Edits to a nanobody modelled against a RelE/StbE family toxin

The target was a RelE/StbE family addiction module toxin: MFSKKYRLSYLPLFYEDLDEKVTYIAEKLKNPKAANDLLDKVESAIMERLPVAESFEPYHSVRERRYSYYRIYVDNYIIYYVVIDDDPNDLVMEVRRFLYNGQNRDNMV

The starting binder was this nanobody, numbered sequentially along its chain: DVQLQASGGGSVQAGGSLRLSCVASQNISRLYIMGWYRQVPGSQRERVALILGDGTLYAGSVEGRFTISRDNAKNSIYLQMNNLKPEDSAVYYCRADGRFDYWGQGTQVTVSS

Predicted starting complex, target first:
Amino acid sequence: MFSKKYRLSYLPLFYEDLDEKVTYIAEKLKNPKAANDLLDKVESAIMERLPVAESFEPYHSVRERRYSYYRIYVDNYIIYYVVIDDDPNDLVMEVRRFLYNGQNRDNMV
Amino acid sequence: DVQLQASGGGSVQAGGSLRLSCVASQNISRLYIMGWYRQVPGSQRERVALILGDGTLYAGSVEGRFTISRDNAKNSIYLQMNNLKPEDSAVYYCRADGRFDYWGQGTQVTVSS
Repeated sequence: MFSKKYRLSYLPLFYEDLDEKVTYIAEKLKNPKAANDLLDKVESAIMERLPVAESFEPYHSVRERRYSYYRIYVDNYIIYYVVIDDDPNDLVMEVRRFLYNGQNRDNMV
Repeated sequence: DVQLQASGGGSVQAGGSLRLSCVASQNISRLYIMGWYRQVPGSQRERVALILGDGTLYAGSVEGRFTISRDNAKNSIYLQMNNLKPEDSAVYYCRADGRFDYWGQGTQVTVSS
């Protein structure tokens, strides 16, 4: 099977987003099982998307962007990533944000 | 990238204890998520324990038996494993804010019945 290969990369802001959401569920809602379930889904969703990072419709932002954004839906959250293709021999799936579905997403990405 | 070096694995009898260490190449006080994962050959890696910004999170299978901690002065995180069971046998990996597709070297834990 012939497919593109992408390196996986993350912005620190994605980890800040993830920490905030997971800590809220685990500590404020006192629901560590739900927090673990969410993490399992996030990890699986990213790894499943990686080999097919560009095979989905890009997210159309009102802002001008150098790279198109893509979305992965996980429960009530959205993972945002871009594909950096400046070097065709070094494609990068860069995971940038983890935001609640229904927030003012256009201003945050 | 933060480079991480895991150590402290070994062989113990069931019911025994081990303490894993993970030393980071950079200051860990600025990292958001750090923790331990483990993998048995032929299986997917599983998350064991995390340090979050304001708390901890454990896999249900290790809750009450394992304790994760950090020492910012030594740029290290630790996993204290008590009451070990044969099903805890695996290669243990530490991670900090970083790539899910890079794991580095792990440390082997083997628990005999």

All structures and effects on binding described here were computed, and none was measured.

The first variant changed binder Gly53 to Ile in CDR2, and predicted affinity fell. The glycine backbone had hydrogen bonded to Asp19 on a target helix. Isoleucine kept that bond and rested its side chain against Asp19, as did binder Leu52. In CDR1, however, Tyr32 lost its hydrogen bond to target Glu16, and Ile33 came away from target Leu18 and Asp19. The added bulk may have cost more in the neighbouring loop than it gained locally. The starting design remained the incumbent.

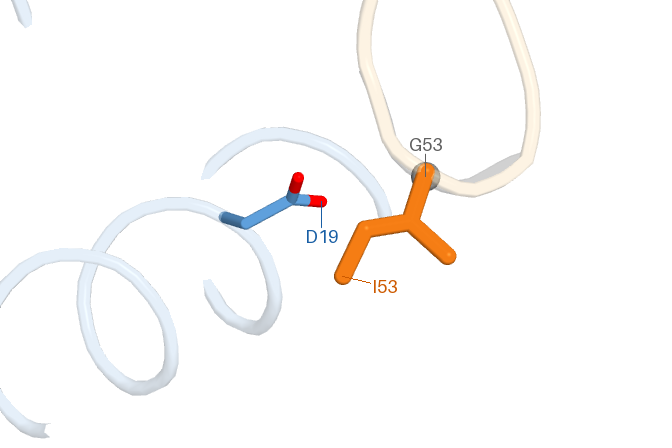
Binder Gly53 to Ile beside target Asp19, with the old side chain in gray, the new one in orange and target residues in blue. These views use one predicted model apiece and draw its polar contacts as dashes; the text follows the consensus of the predictions, so the two can differ.

Asp97 to Met, in the binder's CDR3, was predicted to be advantageous. Both side chains lay against target Tyr15, but a flexible, nonpolar methionine probably suited the aromatic ring better than a carboxylate, which is costly to shield from water. The gain came even though binder Tyr32 left target Glu16 and binder Ile33 left target Leu18. This variant became the incumbent.

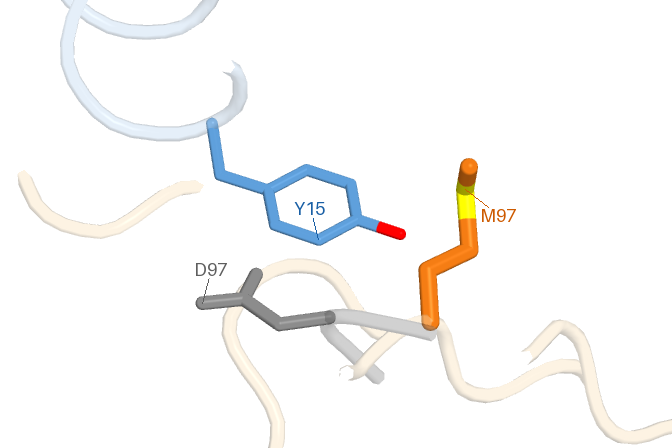
Binder Asp97 to Met, shown with target Tyr15.

With binder Gly98 to Arg in CDR3, predicted affinity fell sharply. The glycine had made a backbone hydrogen bond to target Tyr15, whereas the variant could not be placed reliably on the target, so there were no new contacts to interpret. A side chain here may have crowded the interface or strained a loop shape that came easily to glycine. The edit was dropped.

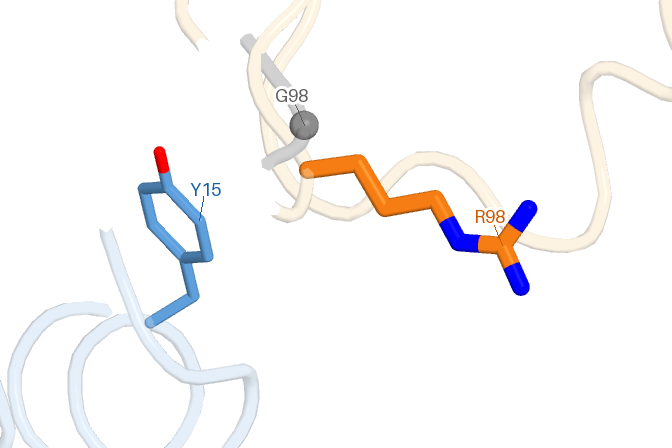
Binder Gly98 to Arg, shown with target Tyr15.

Binder Tyr32 to Phe in CDR1 was predicted to be tolerated, with essentially no change. Phenylalanine sat against target Pro12 and Tyr15 just as tyrosine had. The hydroxyl no longer had a hydrogen bond to the target in the incumbent, which likely explained why removing it mattered so little. Tyr32 was retained.

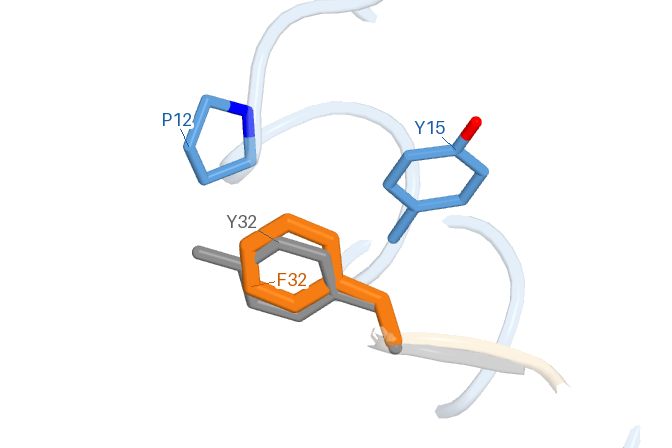
Binder Tyr32 to Phe, shown with target Pro12 and Tyr15.

The edit of binder Gly98 to Ile was predicted to be severely damaging. Once again the model found no dependable binding arrangement to replace the one in which the glycine backbone bonded to target Tyr15. Since a neutral, branched residue fared as poorly as arginine, the difficulty seemed to lie in size or backbone freedom more than in charge. Gly98 stayed.

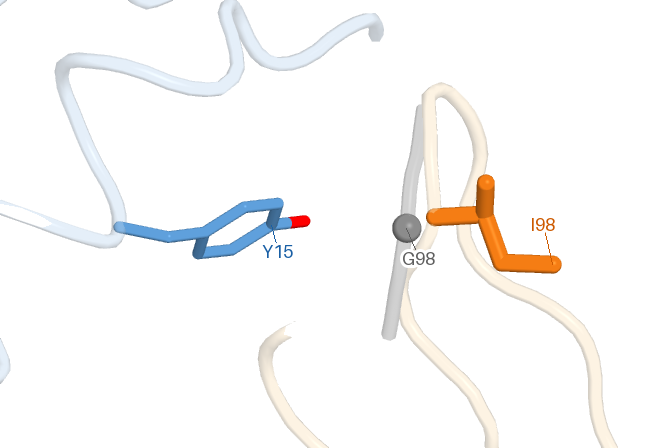
Binder Gly98 to Ile, shown with target Tyr15.

Changing binder Tyr32 to Ser left predicted affinity about level. The small serine still reached target Tyr15 but gave up Pro12, while the backbone of binder Arg99 gained a hydrogen bond to Ser9 on a target strand. Either the ring contributed little or the new bond made up for it. The incumbent was unchanged.

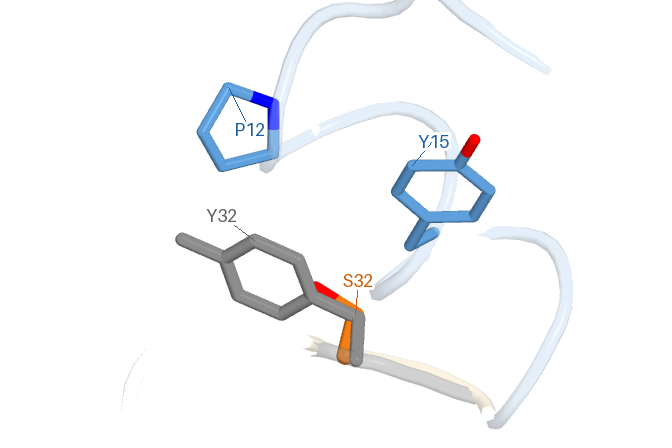
Binder Tyr32 to Ser, shown with target Pro12 and Tyr15.

For binder Leu57 to Phe in CDR2, predicted affinity rose. Leucine had touched target Pro32, Ala35 and Asn36, whereas phenylalanine settled against Val22 and Leu39, nonpolar residues from two helical stretches. The larger ring plausibly covered this hydrophobic patch more effectively. Around it, binder Leu52 moved from target Val22 to Leu18, and framework Tyr37 gained contact with target Glu43. Framework Arg47 lost its contact with target Leu39 and its bond to the backbone of Asn36. Phe57 joined Met97 in the incumbent.

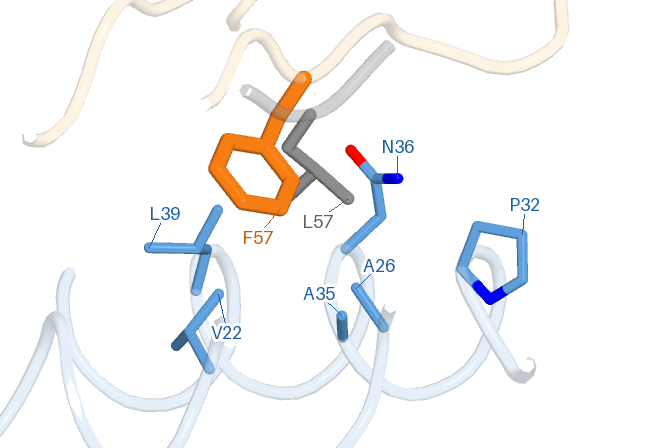
Binder Leu57 to Phe, shown with target Val22, Ala26, Pro32, Ala35, Asn36 and Leu39.

The next variant combined binder Gly53 to Ile, Gly55 to Asn and Thr56 to Ile in CDR2 with Phe100 to Tyr in CDR3, and predicted affinity rose. Gly53 had by then only grazed target Asp19, but Ile53 lay against both Glu16 and Asp19. Where Gly55 had made no lasting contact, Asn55 hydrogen bonded to target Asp19 and touched Thr23, an amide being a natural partner for a carboxylate. Position 56 stayed clear of the target. Tyr100 kept the phenylalanine's contacts with target Arg7 and Ser9 and added a hydrogen bond to Arg7.

The new hydrogen bonds offered a plausible explanation, but no single edit could be credited. Ile53 had been unfavorable alone in the starting design, so it either suited the new surroundings or was offset by the other edits. All four were carried into the incumbent.

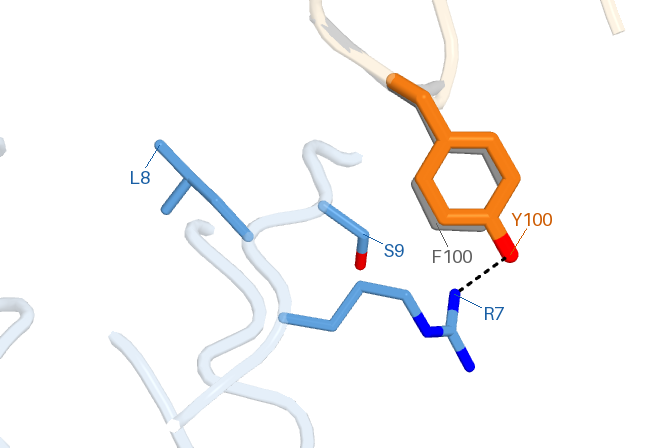
Binder Phe100 to Tyr, shown with target Arg7, Leu8 and Ser9.

Binder Ile33 to Leu, Asn55 to Ile, Phe57 to Tyr and Arg99 to Gln together sent predicted affinity steeply down. Leu33 preserved the contact with target Tyr15. Ile55 still touched target Thr23 but had no polar group to offer Asp19, and Tyr57 left the Val22 and Leu39 patch for Asn36, against which binder Arg47 no longer rested. In the incumbent, Arg99 had made a backbone-to-backbone hydrogen bond with target Tyr10 and a salt bridge with Glu94. Glutamine kept the former and added a backbone bond to Ser9, but lost the salt bridge. The losses at positions 55 and 57 were plausible causes, though neither was isolated. The set was discarded.

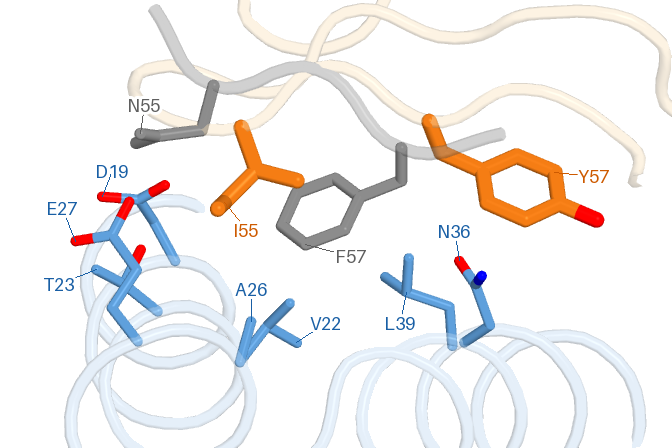
Binder Phe57 to Tyr and Asn55 to Ile, shown with target residues including Asp19, Val22, Thr23, Asn36 and Leu39.

A variant with binder Tyr32 to Phe, Leu52 to Phe, Ile53 to Val and Arg99 to His was predicted to be strongly damaging. Phe32 kept the old contacts, and Phe52 added target Leu39 to the Leu18 and Asp19 that leucine had touched. The shorter Val53 lost hold of target Glu16 and Asp19, and His99 kept the backbone bond to Tyr10 without the Glu94 salt bridge. Binder Asn55 gained a hydrogen bond to target Thr23. These mixed changes did not readily explain so large a drop, and the incumbent stood.

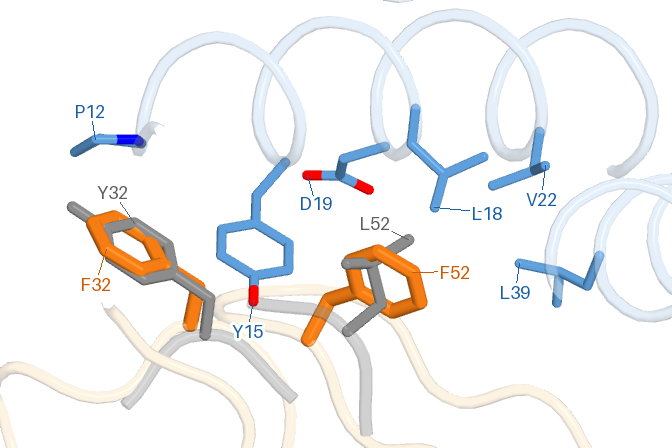
Binder Leu52 to Phe and Tyr32 to Phe, shown with target Pro12, Tyr15, Leu18, Asp19, Val22 and Leu39.

Under binder Tyr32 to His, Leu52 to Asn, Phe57 to Thr and Arg95 to Ser, predicted affinity fell a long way. The nanobody took up a different position on the target. His32 lost target Pro12 and Tyr15, Asn52 traded Leu18 and Asp19 for a hydrogen bond to Tyr15, and Thr57 met Pro12 instead of Val22 and Leu39. In CDR3, Ser95 offered nothing in place of the arginine's salt bridge with target Glu43. Removing nonpolar side chains and a charge pair at once probably left too little to hold the original arrangement. None of the edits was kept.

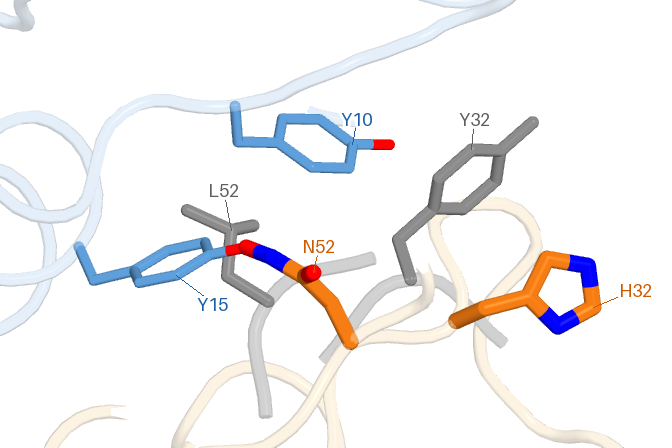
Binder Leu52 to Asn and Tyr32 to His, with the old binder laid onto the new pose, shown with target Tyr10 and Tyr15.

The combination of binder Asn55 to Gly, Tyr58 to Glu, Arg99 to Ser and Tyr100 to His brought a large fall in predicted affinity. Gly55 lost the hydrogen bond to target Asp19, and the acidic binder Asp54 now lay near that same carboxylate. Ser99 exchanged the links to target Tyr10 and Glu94 for a backbone bond to Ser9, while His100 only brushed Arg7 and Leu8. There were gains: Glu58 made a backbone bond to target Asn36, which Tyr58 had hardly reached, Met97 made one to Tyr15, and Phe57 touched Ala35. They apparently did not offset the weaker hold on both helix and strand, and the incumbent was retained.

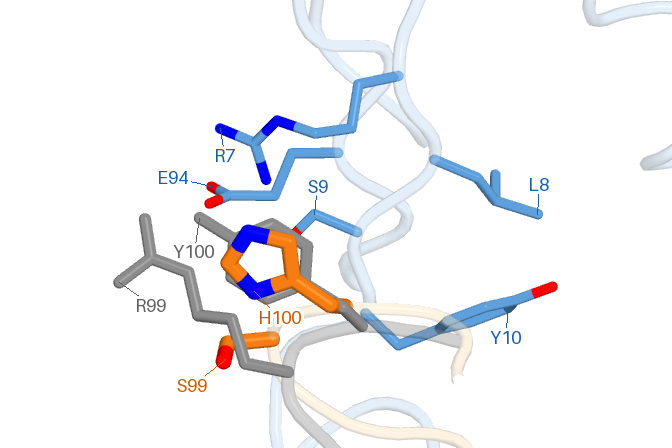
Binder Arg99 to Ser and Tyr100 to His, shown with target Arg7, Leu8, Ser9, Tyr10 and Glu94.

Binder Tyr32 to Phe, Asn55 to Asp, Arg99 to Asn and Tyr100 to Gly were jointly predicted to be damaging. Phe32 again behaved like tyrosine. Asp55 still touched target Thr23, but replaced the hydrogen bond with a negative charge close to Asp19 and Glu27. Asn99 made backbone bonds to target Ser9 and Tyr10 without the Glu94 salt bridge, and Gly100 gave up the ring's contacts with Arg7 and Ser9. Binder Leu50 and Ile53 gained contact with target Leu39 and Tyr15, respectively. Repulsion and the missing ring may both have contributed to the decline, and the variant was set aside.

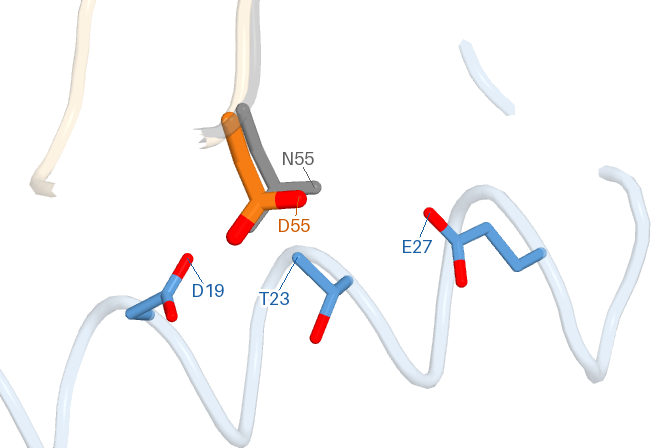
Binder Asn55 to Asp, shown with target Asp19, Thr23 and Glu27.

When binder Ile53 to Arg, Met97 to Trp, Gly98 to Leu and Tyr100 to Trp were made together, predicted affinity fell heavily. Arg53 left target Glu16 but formed a salt bridge with Asp19, and Trp97 touched Tyr10 and Tyr15 as methionine had. Leu98 kept the backbone bond to target Tyr15. Trp100 spread across target Arg7, Leu8, Ser9 and Val92 but lost the hydrogen bond to Arg7. The contacts alone did not account for the drop. The earlier edits at position 98 made Leu98 a suspect, although a bound arrangement survived here and the edit was not tested alone. The incumbent remained.

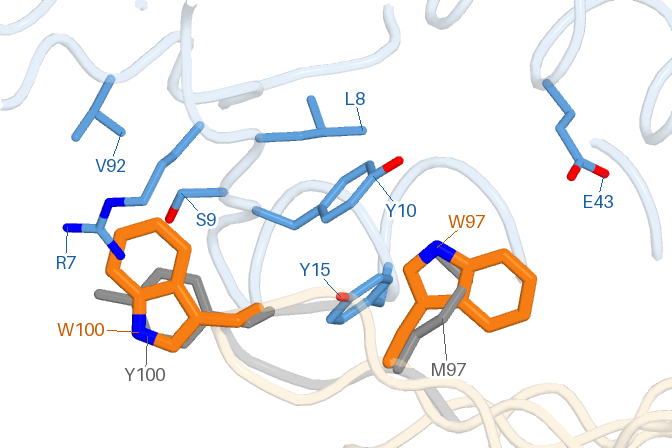
Binder Tyr100 to Trp and Met97 to Trp, shown with target residues including Arg7, Leu8, Ser9, Tyr10, Tyr15 and Val92.

Binder Ile53 to Phe, Asn55 to Lys, Phe57 to Val and Arg99 to Asn were predicted to be highly damaging as a group. Phe53 added target Tyr15 to its contacts, and Lys55 formed salt bridges with Asp19 and Glu27 along with a hydrogen bond to Thr23. Val57 kept target Leu39 but lost Val22, which binder Leu52 picked up, and Asn99 kept the Tyr10 backbone bond but lost Glu94. Exposed salt bridges often yield little because they compete with water, and these may not have compensated for the missing ring at position 57. The edits were not adopted.

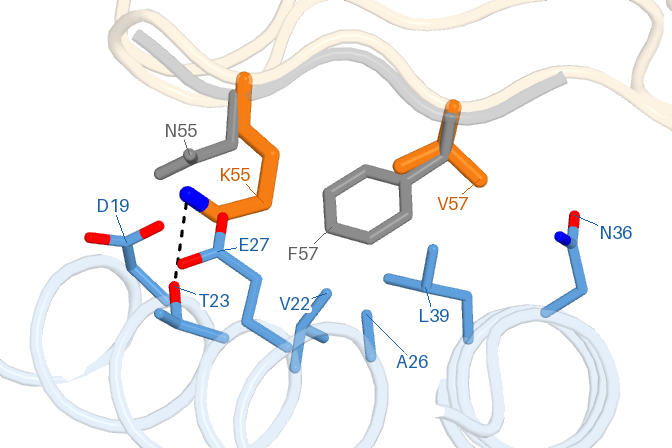
Binder Asn55 to Lys and Phe57 to Val, shown with target residues including Asp19, Val22, Thr23, Glu27 and Leu39.

With binder Arg99 to Ile alone, predicted affinity held roughly steady. Isoleucine preserved the backbone pairing with target Tyr10 and traded the Glu94 salt bridge for contact with Pro12. The salt bridge therefore appeared replaceable, and its loss could not be assumed to explain the earlier declines. Arg99 stayed in the incumbent.

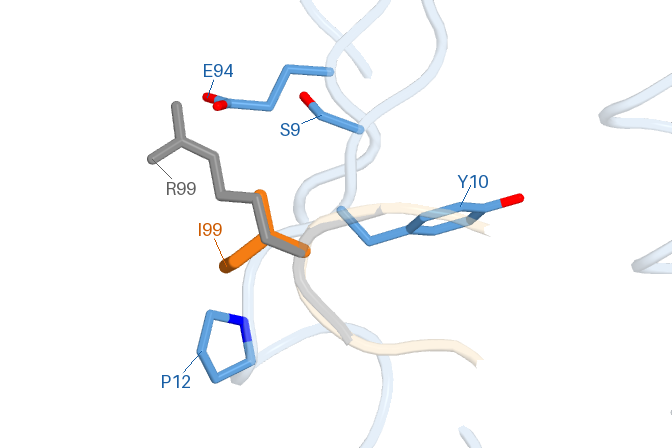
Binder Arg99 to Ile, shown with target Ser9, Tyr10, Pro12 and Glu94.

The best design overall carried Gly53 to Ile, Gly55 to Asn, Thr56 to Ile, Leu57 to Phe, Asp97 to Met and Phe100 to Tyr. Its predicted affinity was far above that of the start, and its interface was modelled with confidence.

Its sequence was: DVQLQASGGGSVQAGGSLRLSCVASQNISRLYIMGWYRQVPGSQRERVALILIDNIFYAGSVEGRFTISRDNAKNSIYLQMNNLKPEDSAVYYCRAMGRYDYWGQGTQVTVSS

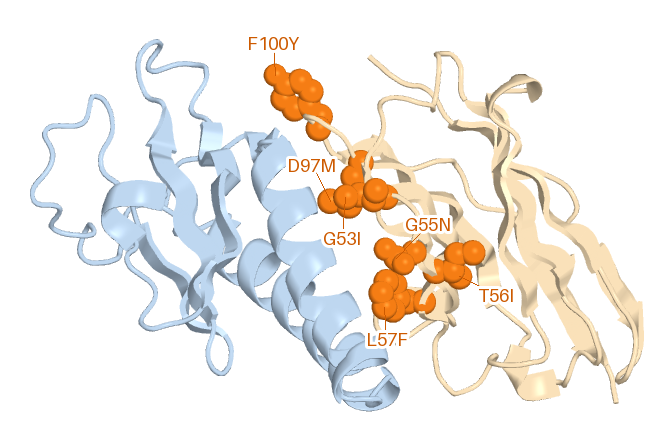
The whole final complex, with the target in pale blue, the binder in pale orange and the side chains that differ from the start as orange spheres.

The predictions favored a binder that covered the target's helical face and also engaged the strand from Arg7 to Tyr10. The clearest preferences were for methionine over aspartate at binder position 97, against target Tyr10 and Tyr15, for phenylalanine at 57, over Val22 and Leu39, and for glycine at 98, with its backbone bonded to Tyr15. With support only from combined edits, they favored nonpolar Leu52 and Ile53 along target Glu16, Leu18 and Asp19, a neutral hydrogen bond donor at 55 facing Asp19, and a tyrosine at 100 able to both rest on and bond to Arg7. Binder Tyr37, Arg47 and Arg95 supplied polar and positive partners for target Asn36, Asp40 and Glu43, though none was edited alone. Position 32 accepted a ring or a serine, and position 99 accepted arginine or isoleucine with the backbone pairing to Tyr10 intact.

The predictions argued most directly against a bulky side chain at binder position 98. More tentatively, they disfavored negative charge near target Asp19 and Glu27, and smaller or more polar residues at binder positions 52 and 57. Extra salt bridges or larger rings did not by themselves guarantee higher predicted affinity.